The target is a YqcC-like domain-containing protein from Shewanella.

Target sequence: MISYSDLAFILSFMFMLYLASHNYLIKLEQLLKEFQLWSDTSPPVSALTSTAPFSCDVMAFEQWLQFIFIPKMTELVVQRQPLPTNMALAPMAEHVWQGMHYGDVLIAQLQQFDTLLSQR

Starting binder sequence: EEIDLVQFNLFFWLSFFAKVTTEEEAEEYFDEFFEKYGDELSEETIEKYRKWFSKNPPFFRFFFKKRRKEKEEEQ

All structures and binding outcomes here are computed predictions, not measurements.

## Mutant 1

With Asp4→Glu and Phe60→Asn introduced, the binder's predicted affinity falls below that of the reference, the best design so far (here, the starting binder). Glu4, in a loop, keeps aspartate's salt bridge to the target's Lys72. Phe60, in helix 4, grazes the target's Pro53, while Asn60 makes no lasting contact. Losing the ring may matter, but this pair cannot separate the effects.

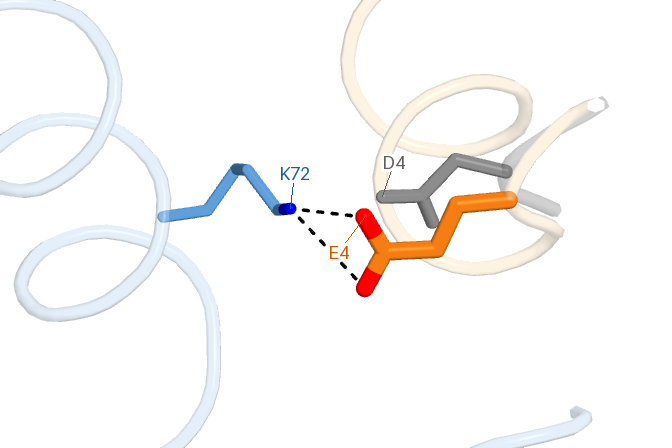
Asp4→Glu beside the target's Lys72, with the old side chain gray, the new one orange and target residues blue. Each close-up shows one of several predicted models, with close polar atoms joined by dashes; the text counts only contacts that most of the models share.

## Mutant 2

For predicted binding, Asp4→Asn with Leu10→Asn is severely detrimental, and no reliable bound arrangement emerges. Asn4 lacks the charge that pairs with the target's Lys72. Leu10, in helix 1, normally rests against the target's Trp64, Phe69, Lys72 and Met73, a largely greasy patch that probably suits a small amide poorly. Either replacement could be responsible.

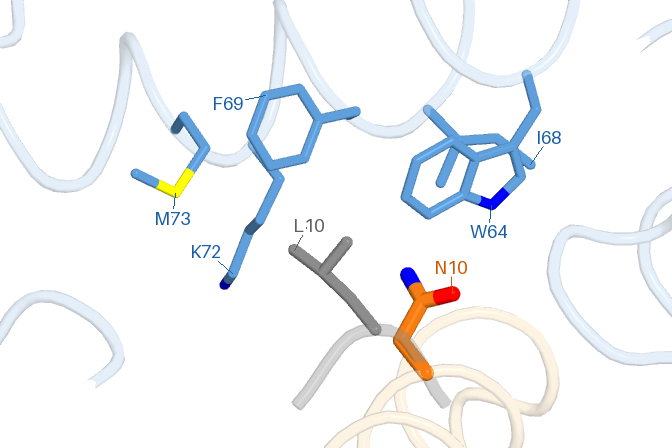
Leu10→Asn with the target's Trp64, Ile68, Phe69, Lys72 and Met73.

## Mutant 3

On this prediction, Leu10→Met would leave binding much the same. Like leucine, methionine meets the target's Trp64, Phe69, Lys72 and Met73, suggesting that the patch accepts a flexible hydrophobic chain as readily as a branched one. The reference keeps Leu10.

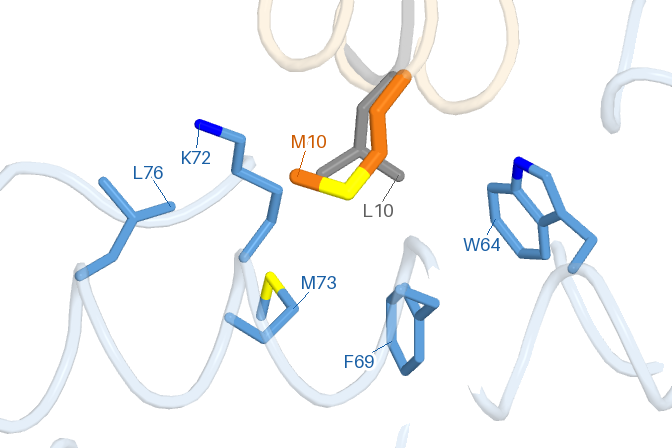
Leu10→Met with the target's Trp64, Phe69, Lys72, Met73 and Leu76.

## Mutant 4

With Leu10→His and Leu14→Ile, the binder is expected to rank below the reference. His10 retains the target's Trp64 and Phe69 but loses Lys72 and Met73. A turn along helix 1, Ile14 keeps the target's Phe69 and Met87 while exchanging Leu89 for Trp64. The binder's Phe11 also leaves the target's Leu83 and Pro84. A polar ring and a differently branched neighbor may together fit this surface less well.

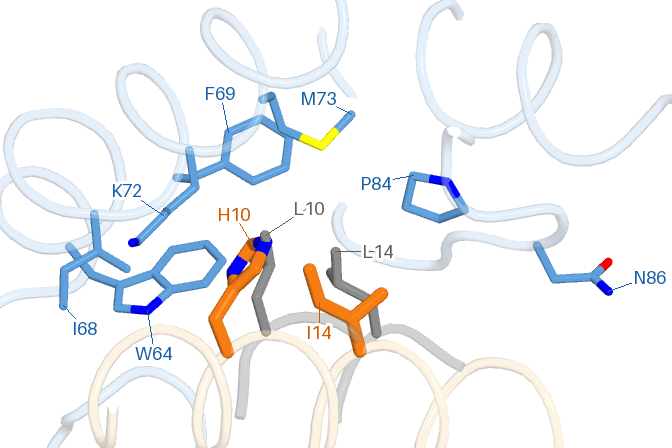
Leu10→His and Leu14→Ile near the target's Trp64, Phe69, Lys72 and Met73.

## Mutant 5

With Asn9→Arg, computed affinity holds steady. In helix 1, Asn9 hydrogen-bonds to the backbone of the target's Thr51. The longer arginine bonds to the backbone of Leu48 and Ser50 instead, and lies against Thr49 and Thr51. One way of engaging this exposed backbone seems to substitute for another.

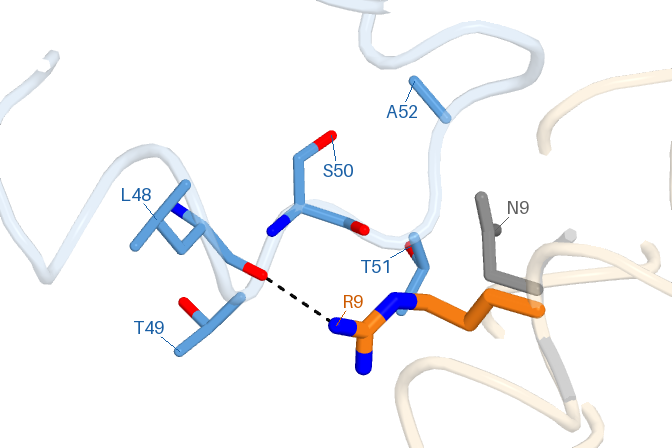
Asn9→Arg alongside the target's Leu48 through Ala52.

## Mutant 6

Gln7→Asn with Leu14→Lys is predicted to be highly detrimental, and the complex cannot be modelled with confidence. In the reference, helix 1 sets Gln7 against the target's Lys72 and Leu14 against its Phe69, Met87 and Leu89. Burying a charge among those hydrophobic groups is plausibly costly, though shortening residue 7 may also contribute.

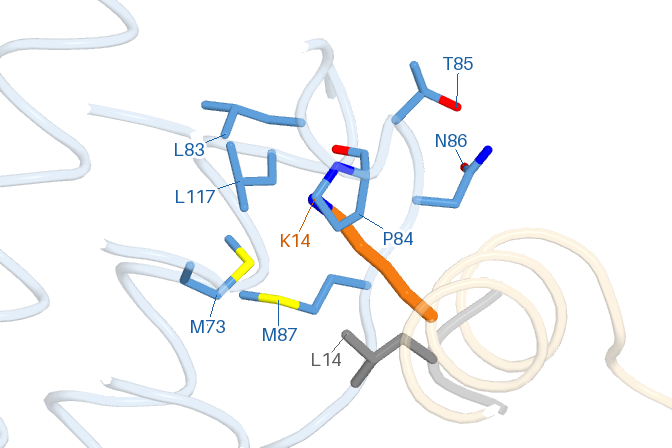
Leu14→Lys, laid onto the reference's pose, near the target's Met73, Pro84, Asn86 and Met87.

## Mutant 7

In the model, Phe63→Trp would make binding about as strong as before. This helix 4 residue keeps the target's Pro91 and trades Met92 for Ala88. Elsewhere, the binder's Leu10 and Leu14 lose the target's Phe69, while its Trp52 gains Thr51. The larger ring appears to shuffle contacts without a net benefit.

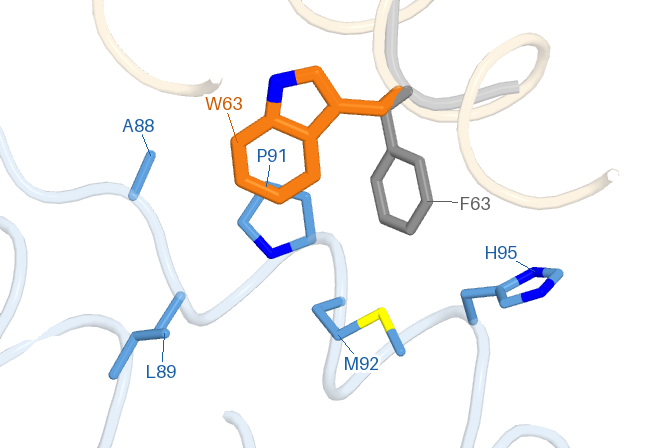
Phe63→Trp with the target's Ala88, Leu89, Pro91, Met92 and His95.

## Mutant 8

With Glu74→Asp, the binder likely ranks alongside the reference in predicted binding. Neither acid, at the far end of helix 4, holds a contact with the target, which probably explains the indifference.

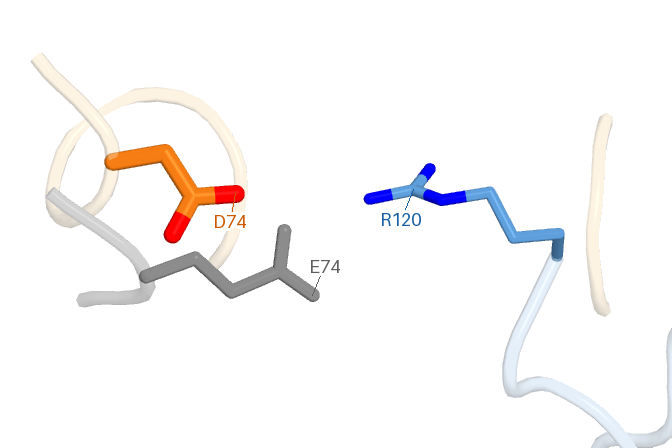
Glu74→Asp shown with the target's Arg120.

## Mutant 9

With Asn9→Ile and Phe11→Tyr introduced, predicted affinity drops sharply. Ile9 still touches the target's Thr51, but its side chain cannot hydrogen-bond. Tyr11, also in helix 1, keeps the target's Leu76 and Pro84, loses Leu83 and bonds to the backbone of Pro82. That new bond evidently does not rescue the pair, although the blame cannot be divided.

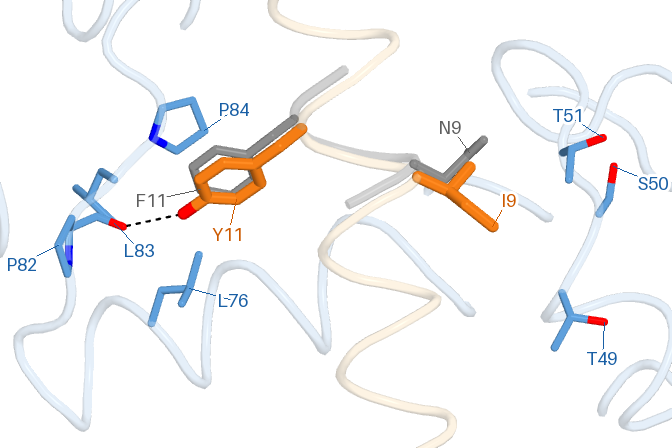
Asn9→Ile and Phe11→Tyr with the target's Thr51, Leu76, Pro82, Leu83 and Pro84.

## Mutant 10

As far as computed binding goes, Asp4→Glu alone is neutral. Either acid forms the salt bridge to the target's Lys72, so length seems unimportant. This points to Phe60→Asn as the likelier cause of the decline in mutant 1.

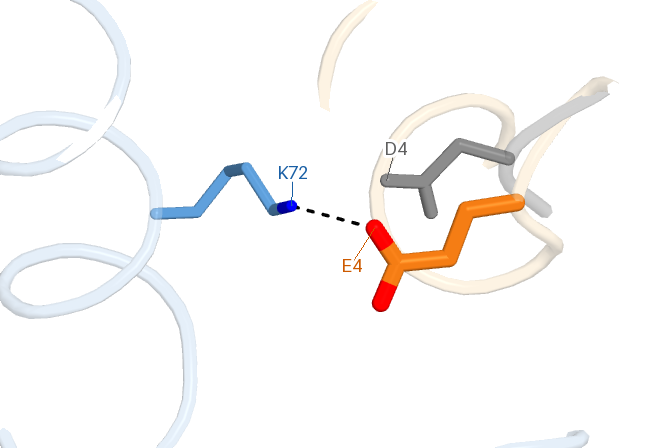
Asp4→Glu next to the target's Lys72.

## Mutant 11

On this prediction, Lys48→Met would make little difference to binding. Both side chains reach from helix 3 to lean on the target's Thr51. The contact probably depends on the long nonpolar stretch they share, with no need for lysine's charge.

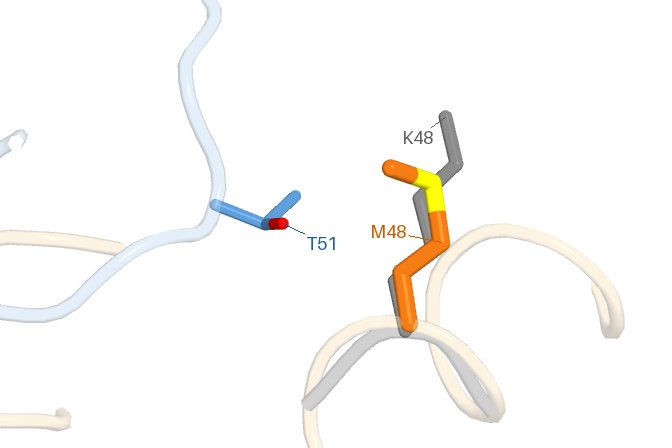
Lys48→Met beside the target's Thr51.

## Mutant 12

With Val6→Tyr and Phe17→Tyr, the binder is expected to rank far below the reference, and its placement becomes uncertain. In helix 1, Val6 just brushes the target's Leu48, Ile68 and Lys72, while Phe17 sits against Pro53 and Phe54. Extra bulk at 6 or a buried hydroxyl at 17 could be the trouble, but neither is tested alone.

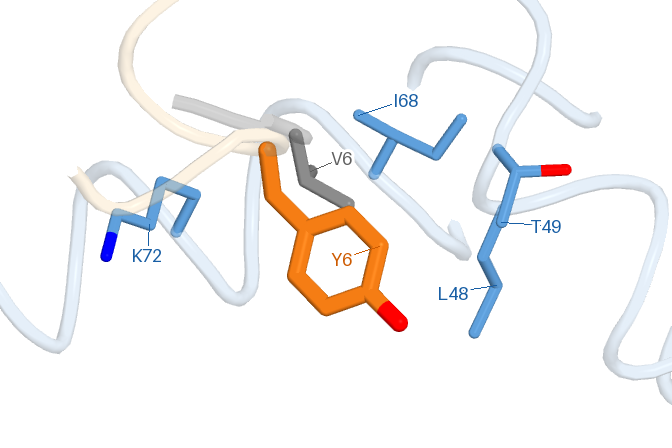
Val6→Tyr with the target's Leu48, Thr49, Ile68 and Lys72.

## Mutant 13

With Leu14→Gly introduced, predicted affinity rises, and this mutant becomes the reference. Glycine gives up leucine's packing against the target's Phe69, Met87 and Leu89, and only skims Asn86 and Met87. The binder's Leu10 now extends to the target's Pro84 and Met87, and its Asn9 bonds to the backbone of Ala52, though Ala18 and Phe63 of the binder lose contacts.

Glycine usually destabilizes a helix, but here removing the side chain may let helix 1 settle more comfortably against the target. That would also fit the poor showing of the pairs containing Ile14 or Lys14.

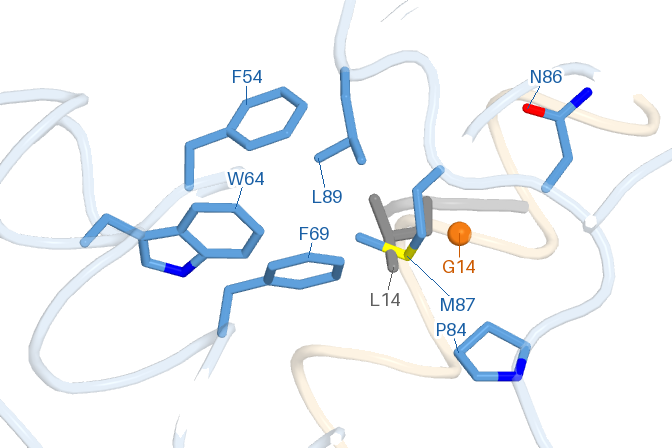
Leu14→Gly with the target's Phe69, Asn86, Met87 and Leu89.

## Mutant 14

For modelled binding, Phe62→Val is detrimental. In the new reference, Phe62 stretches from helix 4 to the target's Pro91, Glu94 and His95. Valine holds none of them, presumably because it is too short, and the binder's Phe63 regaining Pro91 does not make up for it.

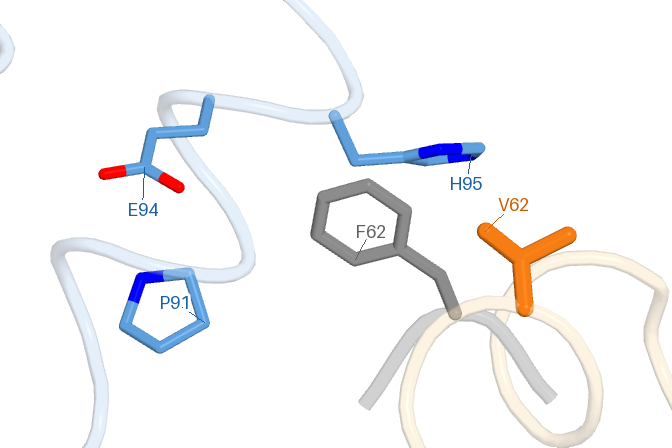
Phe62→Val with the target's Pro91, Glu94 and His95.

## Mutant 15

On this prediction, Leu10→Met with Tyr49→Phe would make binding stronger, and both join Gly14 in the reference. Met10 keeps the target's Trp64, Phe69, Lys72 and Met73 but releases Pro84 and Met87. Phe49, in helix 3, touches the target's Thr51 just as tyrosine does. Meanwhile, the binder's Gly14 forms a backbone-to-backbone hydrogen bond with the target's Ala88, and its Ala18 and Lys19 pick up the target's Met87 and Asn86, respectively.

This suggests that helix 1 sits more snugly against that loop. Met10 was neutral only in the Leu14 background, so the gain cannot be assigned to either replacement.

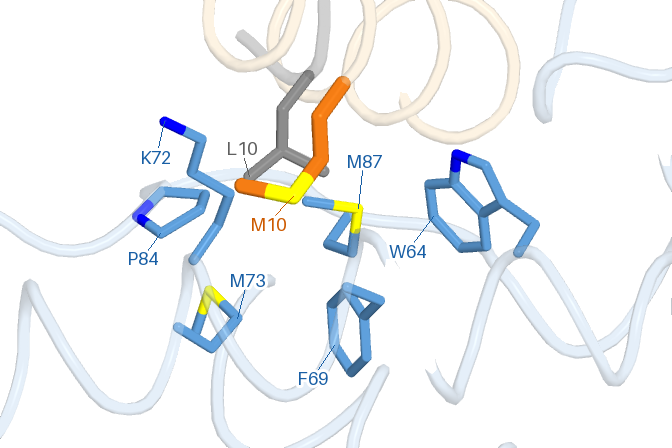
Leu10→Met with the target's Trp64, Phe69, Lys72, Met73, Pro84 and Met87.

## Mutant 16

With Leu5→Val, the binder likely falls far below the reference in predicted binding. Leu5, early in helix 1, rests on the target's Thr49. Valine loses that contact, and the binder's Val6 slips off the target's Lys72. These losses seem modest for so large a drop, and valine's weaker preference for helices may add to them.

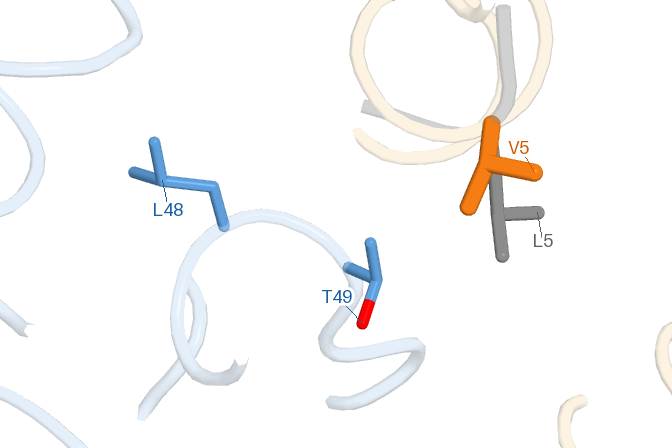
Leu5→Val near the target's Leu48 and Thr49.

## Mutant 17

With Leu5→Val and Lys19→Glu introduced, computed affinity falls steeply. Val5 only grazes the target's Thr49 and Ser50. Glu19, in helix 1, hydrogen-bonds to the target's Asn86, which lysine simply leans against. Val5 alone already produces a large decline, so Glu19 offers no rescue and its own effect remains unclear.

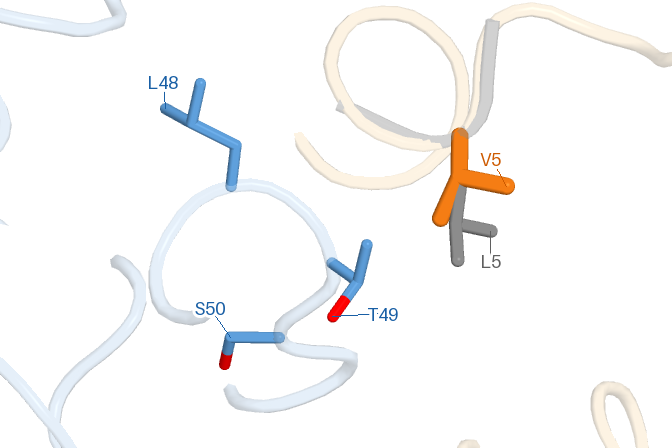
Leu5→Val with the target's Leu48, Thr49 and Ser50.

## What the target wants

The best design is mutant 15, carrying Leu10→Met, Leu14→Gly and Tyr49→Phe. It is predicted to bind far better than the starting binder.

Final binder sequence: EEIDLVQFNMFFWGSFFAKVTTEEEAEEYFDEFFEKYGDELSEETIEKFRKWFSKNPPFFRFFFKKRRKEKEEEQ

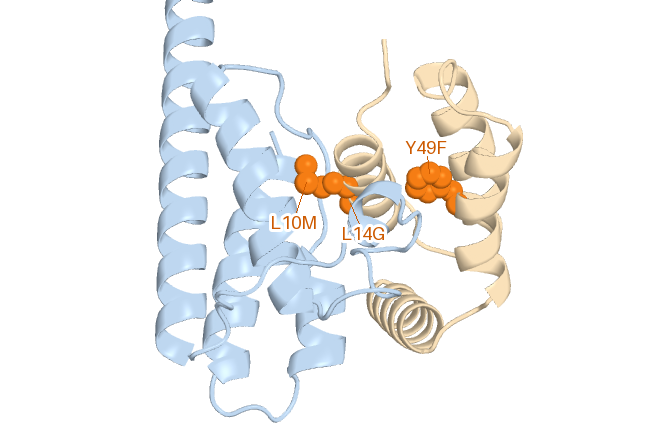
The final complex, with the target pale blue, the binder pale orange and side chains that differ from the start as orange spheres.

The predictions favor a largely hydrophobic face on helix 1: methionine or leucine at 10 for the target's Trp64, Phe69 and Met73, glycine at 14 beside its Ala88, and leucine at 5 for its Thr49. The binder's Phe11 covers the target's Leu76 and Pro84, while its Trp13, Phe17 and Trp52 gather around the target's Pro53. At the edges, the models accept either acid at 4 for the target's Lys72, and asparagine or arginine at 9 for the backbone near its Thr51. In helix 4, they favor keeping Phe62 for the target's Glu94 and His95, and probably Phe60 for its Pro53.

The clearest things to avoid are valine at 5 or 62. Polar residues at 10, lysine at 14, isoleucine at 9 and tyrosine at 6, 11 or 17 also warrant caution, though each fares poorly only as part of a pair.